Client: The target is an HPr domain-containing protein from Eubacteriales: MRSCKVQVKNPTGLHLRPAGNLCKEALKYKSMVTFNFNGGTANAKSVLSVLGACVKCGDEIELVCEGEDEEKALETLTSFIESGLGE

The starting minibinder is: MNYFEELAELLKEDFKELAKTYPEEFEEFMDELKEASETKDDEEFEKALLEKKDKFLEKIERKEGN

The two are predicted to dock like this:
């Protein structure tokens, strides 16, 4: 299990399009991908779970990856989030 | 692939077995979303998505309760 705190920097936060972009990227990995925010945990492989977390621009989340490819997943996903999730 | 097609694939992943078990109800949900995606901006569409998702789940719960 590997984890990293990362700030969401894209203007809309984890709303419709960035949430979909994160979810699509997370689905490429065999590892479990979740994140902790505001006392809750969301499944990054579920677009509805990501939308329901209500993460906004500037918020910090704790990305958690656990599985066979956990290190690559964490590395790629933190970089993608920091790059603005295609926004 | 356009944005709605990508979202549809993500929603199929979210609903997996429900989409297979209730294909007509899931297709109705997806058709309503497609129409909303063509007529609403992203903020309004996200609200419609969550509302229509709840409607889909309520319809299925009624069928399993009967």
């Amino acid at each position: 299990m590997r984890s990293c705190k990362v700030q969401v920097k894209n203007p809309t936060g984890l709303h419709l399009r960035p949430a979909g972009n994160l979810c699509k990227e997370a689905l490429k990995y065999k590892s479990m991908v979740t994140f902790n925010f505001n006392g809750g945990t969301a499944n990054a492989k579920s677009v509805l779970s990501v939308l329901g977390a209500c993460v906004k621009c500037g918020d910090e989340i704790e990305l958690v990856c656990e599985g066979e490819d956990e290190e690559k997943a964490l590395e790629t996903l933190t970089s993608f989030i920091e790059s603005g999730l295609g926004e | 692939m356009n944005y709605f097609e990508e979202l549809a694939e993500l929603l199929k992943e979210d609903f997996k077995e429900l989409a297979k078990t209730y294909p007509e109800e899931f297709e109705e949900f997806m058709d309503e979303l497609k129409e909303a995606s063509e007529t609403k901006d992203d903020e309004e569409f996200e609200k419609a998505l969550l509302e229509k998702k709840d409607k889909f789940l309520e319809k299925i719960e009624r069928k399993e309760g009967n």

Consultant: All structures and binding effects here come from computation, not measurement.

Client: How does the first step, D42W+L49F, rank against the start?

Consultant: Far below it in predicted binding. On binder helix 4, Phe49 reaches beyond target Leu48 to Leu16 and Leu51, but Trp42 gives up Asp42's salt bridge to target Arg17. Binder Glu46 also loses its hydrogen bond to the target's Leu16 backbone. The extra packing apparently cannot repay those losses.

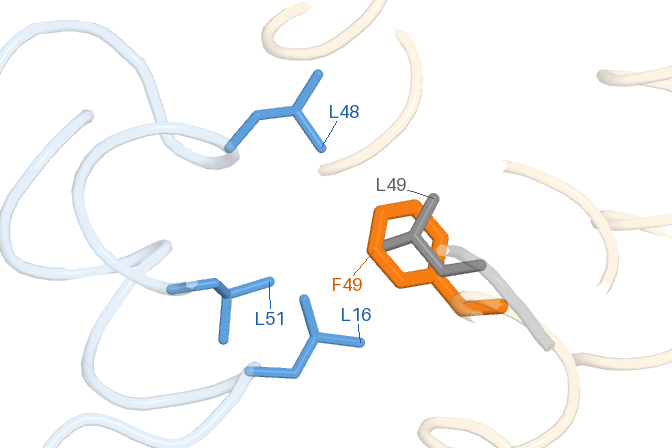
L49F beside target Leu16, Leu48 and Leu51, with the old side chain gray, the new one orange and target residues blue. Only one of the repeated predictions is pictured each time, with dashes for its possible hydrogen bonds; the description keeps to bonds found in a majority of the models.

Client: Does Y3F improve binding, or is it a liability?

Consultant: It improves predicted binding and becomes the baseline. The helix 1 ring still rests against target Leu16 and Arg17, though the hydrogen bond to Leu16's backbone disappears. Perhaps that bond does not offset the cost of stripping water from tyrosine's hydroxyl.

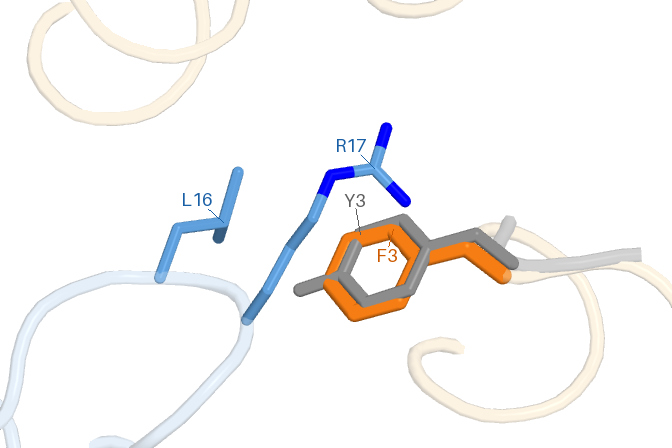
Y3F beside target Leu16 and Arg17.

Client: Tell me plainly whether D14P helps or harms.

Consultant: It harms predicted binding greatly. Binder Asp14 hydrogen-bonds to target Ser46 and the backbone of Val47 and Leu48, a helix start that suits a carboxylate. Proline keeps no lasting contact and may also distort the binder's helix 1.

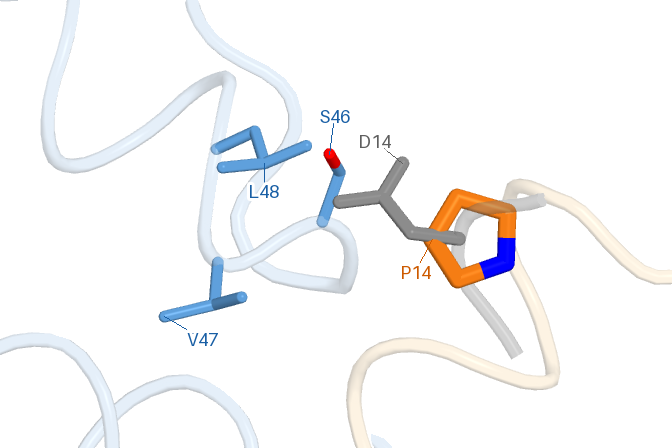
D14P beside target Ser46, Val47 and Leu48.

Client: Is E6L+E35G bad news?

Consultant: No, predicted binding rises, and both edits join the baseline. Binder Leu6 trades a salt bridge with target Lys24 for packing, plausibly along the lysine's hydrocarbon stem. Position 35, on helix 3, has no stable target contact either way, but neither edit can be credited alone.

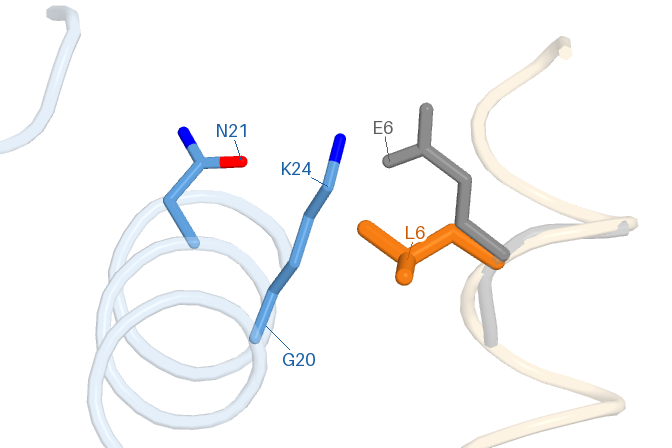
E6L beside target Gly20, Asn21 and Lys24.

Client: Where does F3E+G35E+L49F rank?

Consultant: Far below the baseline, as modelled. Binder Glu3 forms a salt bridge with target Arg17 but leaves Leu16, and binder Asp42 stops packing against both. Binder Phe49 again broadens its contacts, while Glu35 stays off the interface. Losing the ring against target Leu16 may contribute.

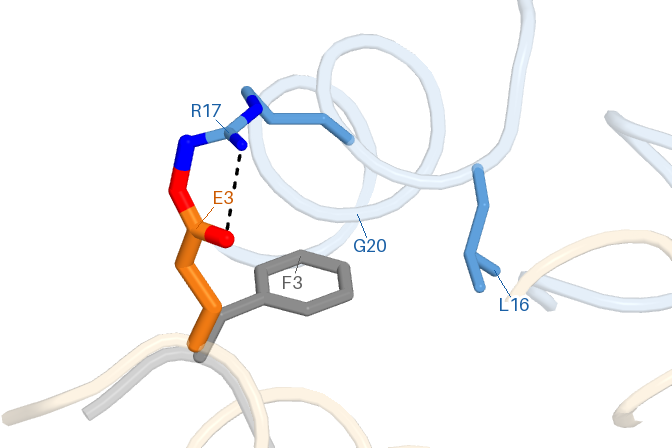
F3E beside target Leu16, Arg17 and Gly20.

Client: Is F3R+L10R+D42A an improvement or a liability?

Consultant: A severe predicted liability, with no reliable bound arrangement. In the baseline, binder Leu10 sits against target Gly20, Cys23 and Val47, probably a poor home for a charge. Adding arginine near target Arg17 while removing its acidic partner could also hurt.

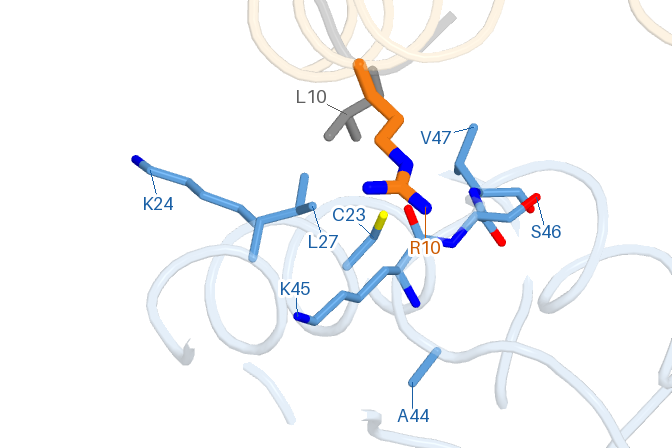
L10R, overlaid on the earlier design's pose, near target Cys23, Lys24, Leu27 and Val47.

Client: Does F3E+L10F+D42E help or harm?

Consultant: It harms badly in the prediction, and the binder's placement is too uncertain to read contacts. Phenylalanine may be too bulky for binder Leu10's niche, but the lost ring at 3 and longer acid at 42 are also suspects.

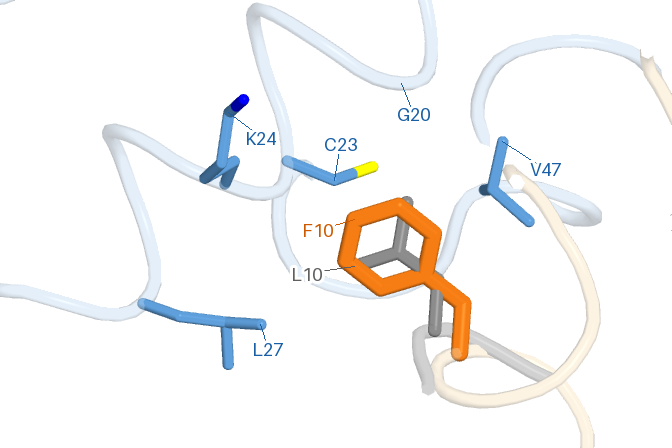
L10F near target Gly20, Cys23 and Val47.

Client: Is K16S+K55E+K63A bad news?

Consultant: No, the predicted effect is about neutral, so the baseline stays. Binder position 16 lies in a loop, and 55 and 63 on helix 4. None steadily touches the target before or after.

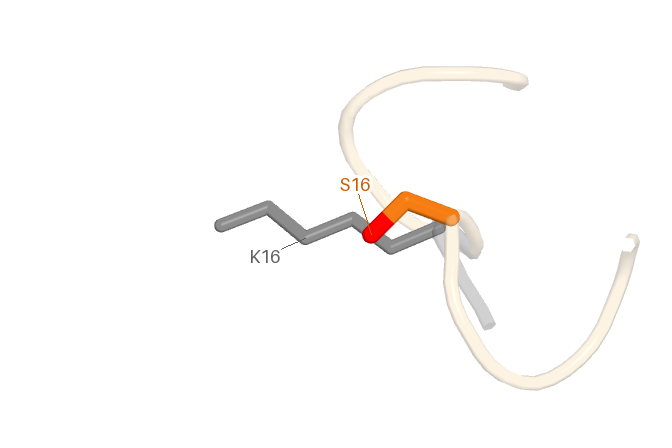
K16S, with no target residue close enough to draw.

Client: How does F3Y+L10I rank?

Consultant: Far below the baseline in predicted binding. Both side chains keep their packing partners, yet binder Asp14 loses its hydrogen bonds to the backbone of target Val47 and Leu48. Isoleucine branches closer to the main chain than leucine and may nudge helix 1 out of place.

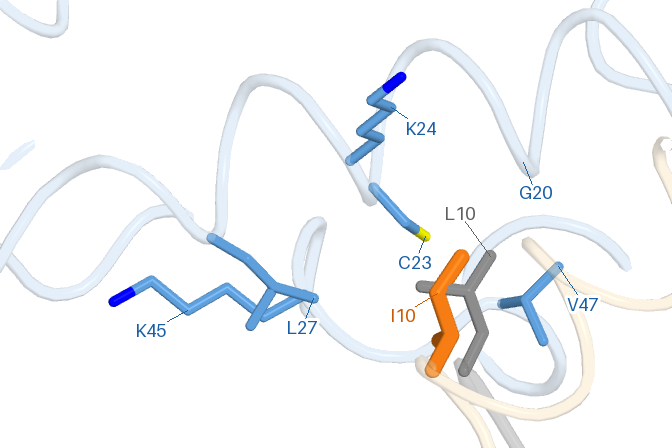
L10I near target Gly20, Cys23 and Val47.

Client: Does F3Y+D14V improve binding, or set it back?

Consultant: It is a large predicted setback, leaving no trustworthy pose. Valine's side chain cannot hydrogen-bond around target Ser46 as aspartate does, a likely cause, though the tyrosine may add to it.

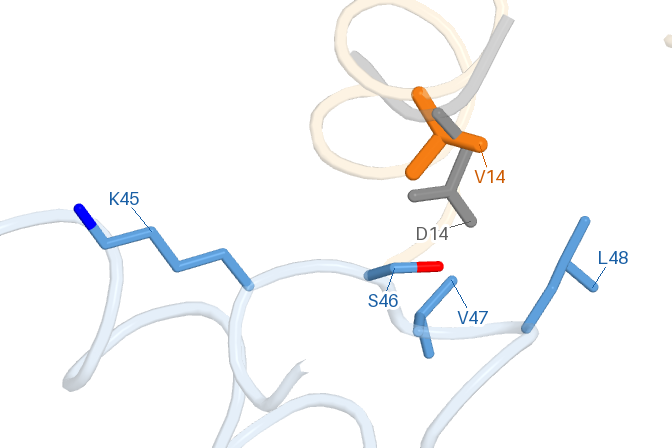
D14V, overlaid on the earlier design's pose, near target Ser46, Val47 and Leu48.

Client: Plainly, does D14N+F15I help or harm?

Consultant: It harms predicted binding heavily, and no convincing complex emerges. Asparagine keeps aspartate's shape without its charge, while isoleucine removes the binder ring that lies against target Leu48. Either loss could matter.

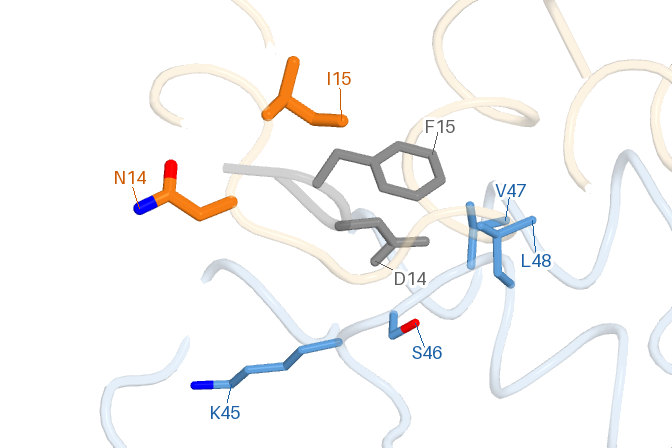
D14N+F15I, overlaid on the earlier design's pose, near target Ser46, Val47 and Leu48.

Client: Is L7E+L10T+D14L bad news?

Consultant: Yes, predicted binding suffers greatly, with no dependable placement. Binder Leu7 and Leu10, which cover target Val47, turn polar, while the hydrogen-bonding Asp14 turns oily. That probably mismatches helix 1 with both kinds of surface.

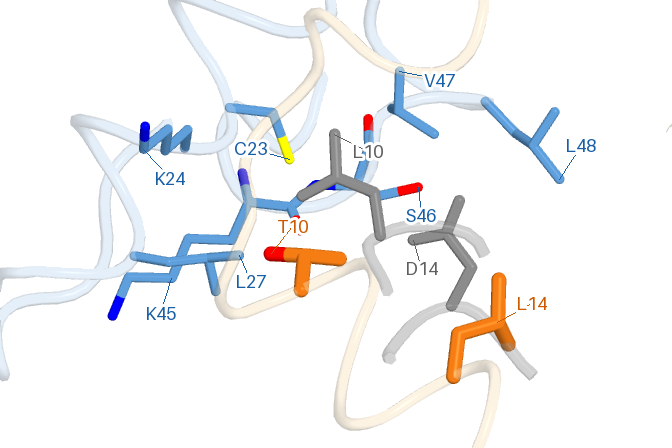
D14L+L10T, overlaid on the earlier design's pose, near target Cys23, Ser46, Val47 and Leu48.

Client: Where does F3Y alone rank?

Consultant: Below the baseline in the prediction. Tyrosine regains its hydrogen bond to target Leu16's backbone, while binder Leu7 leaves target Val47. An added hydrogen bond need not be a gain. The drop is smaller than with L10I or D14V alongside, suggesting those edits carry costs of their own.

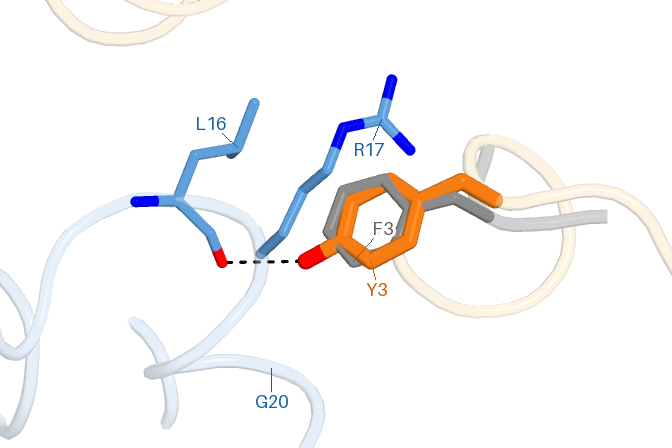
F3Y beside target Leu16, Arg17 and Gly20.

Client: Is F3D+L10S an improvement or a liability?

Consultant: A predicted liability. Binder Asp3 loses target Leu16 and only grazes Arg17. Binder Ser10 leaves target Gly20 and Cys23 and hydrogen-bonds to Val47's backbone, while binder Asp14 loses its backbone bonds. Serine's new bond may soften the loss.

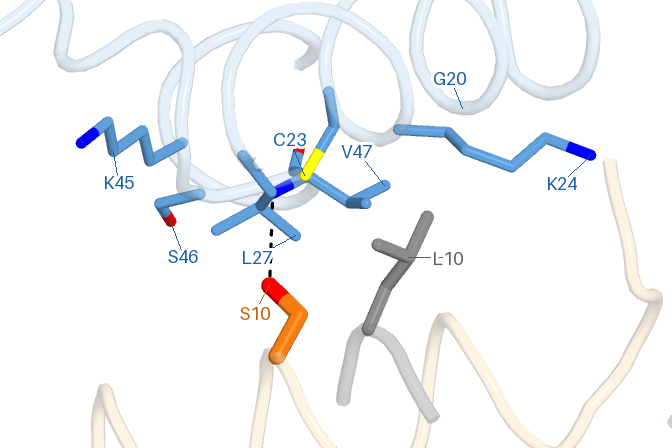
L10S near target Gly20, Cys23 and Val47.

Client: Does L6E+L11Y+F15V help or harm?

Consultant: It harms predicted binding sharply, and the pose is unresolved. Binder Leu11 and Phe15 both meet target Leu48 in the baseline, so enlarging one and shrinking the other may spoil that fit. The effect of restoring glutamate opposite target Lys24 cannot be separated out.

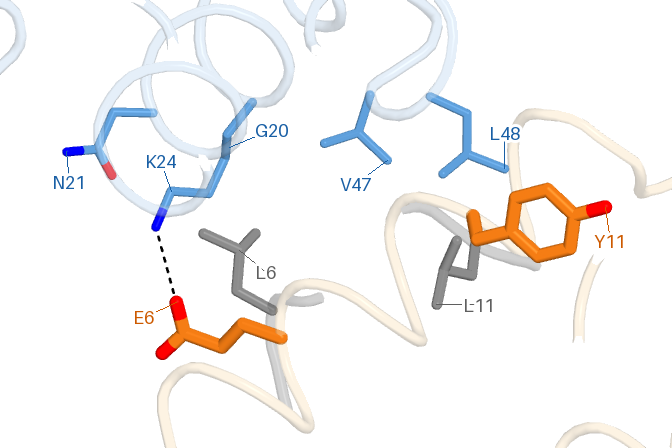
L11Y+L6E near target Lys24, Val47 and Leu48.

Client: Is F3I+L10E bad news?

Consultant: Yes, predicted binding falls steeply. Binder Ile3 still meets target Leu16 and Arg17, but binder Glu10 puts a charge against target Cys23 and Val47, probably at a cost. Elsewhere, binder Leu7 leaves target Val47 and binder Glu46 loses its backbone bond, although binder Met1 gains a hydrogen bond to target Arg17.

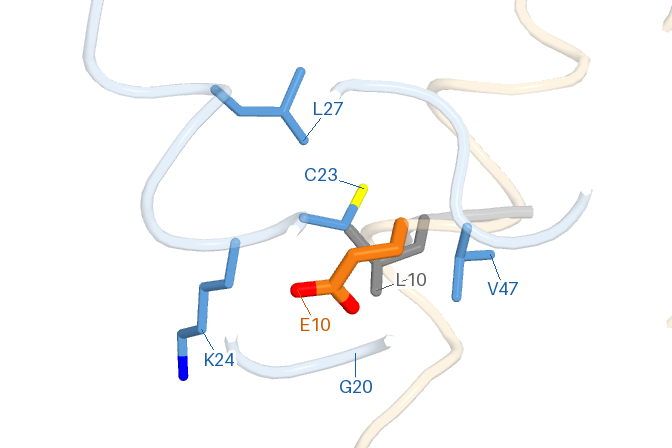
L10E near target Cys23, Lys24 and Val47.

Client: How does D42W alone rank?

Consultant: Far below the baseline, as computed. Tryptophan still lies against target Leu16 and Arg17, but the salt bridge goes, and binder Leu7 slips off target Val47. Charge pairing seems more valuable here than bulk, which could also explain much of the first step.

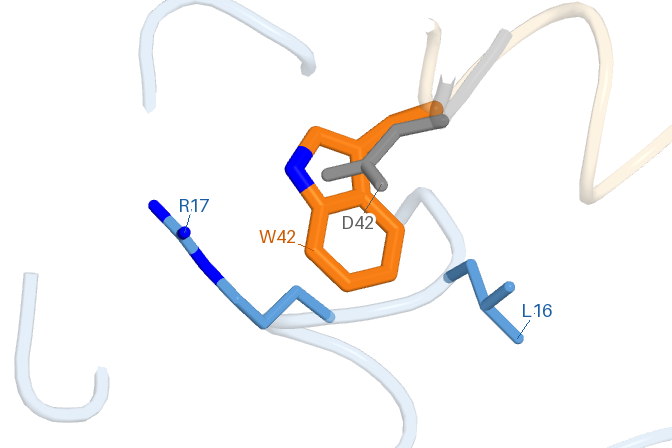
D42W beside target Leu16 and Arg17.

Client: Does E13N+S37F+L50F improve binding, or is it a liability?

Consultant: It improves predicted binding, and all three edits are kept. Binder Leu50 only brushes target Leu48, whereas Phe50 settles against Leu48 and Leu51. Binder Asn13 skims target Leu27, as the glutamate does, and now Lys45 too, while binder Phe37 newly grazes target Arg17. Fuller packing at 50 is the likeliest explanation, but no variant isolates it.

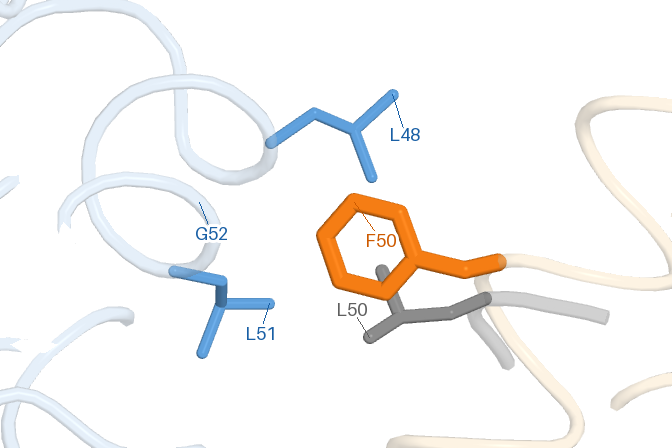
L50F beside target Leu48, Leu51 and Gly52.

Client: Which design is best overall?

Consultant: The one carrying Y3F+E6L+E13N+E35G+S37F+L50F, predicted to bind far better than the start, with a confidently modelled interface: MNFFELLAELLKNDFKELAKTYPEEFEEFMDELKGAFETKDDEEFEKALFEKKDKFLEKIERKEGN

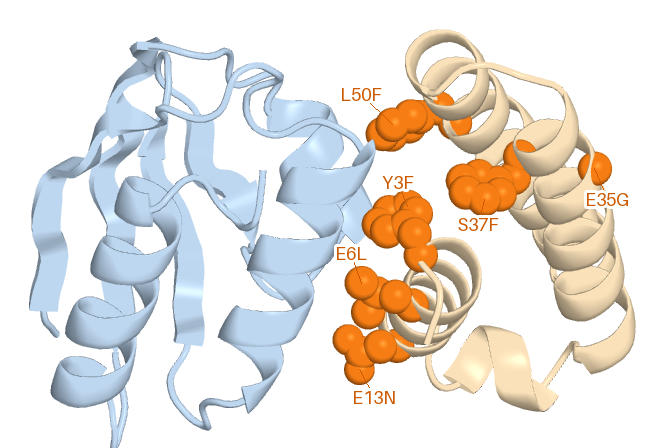
The final complex, with the target pale blue, the binder pale orange and side chains that differ from the start as orange spheres.

Client: So what does this target want from a binder?

Consultant: The predictions favor a nonpolar face held by well-placed acids. On binder helix 1, that means Phe3 against target Leu16 and Arg17, Leu10 against target Gly20, Cys23 and Val47, and Leu7, Leu11 and Phe15 over the target's Val47 and Leu48 patch. Binder Leu6 on target Lys24 and binder Phe50 on target Leu48 and Leu51 look useful, though each arrives with other edits.

Among the binder's acids, Asp14 bonds to target Ser46 and the adjoining backbone, and Asp42 pairs with target Arg17. Binder Glu46, never edited, bonds to target His15 and the Leu16 backbone.

The predictions disfavor tyrosine at 3, tryptophan at 42 and proline at 14. Combinations that put a charge at 3, replace Leu10 or Asp14, or shrink Phe15 also all fare worse, even when the substitution looks conservative.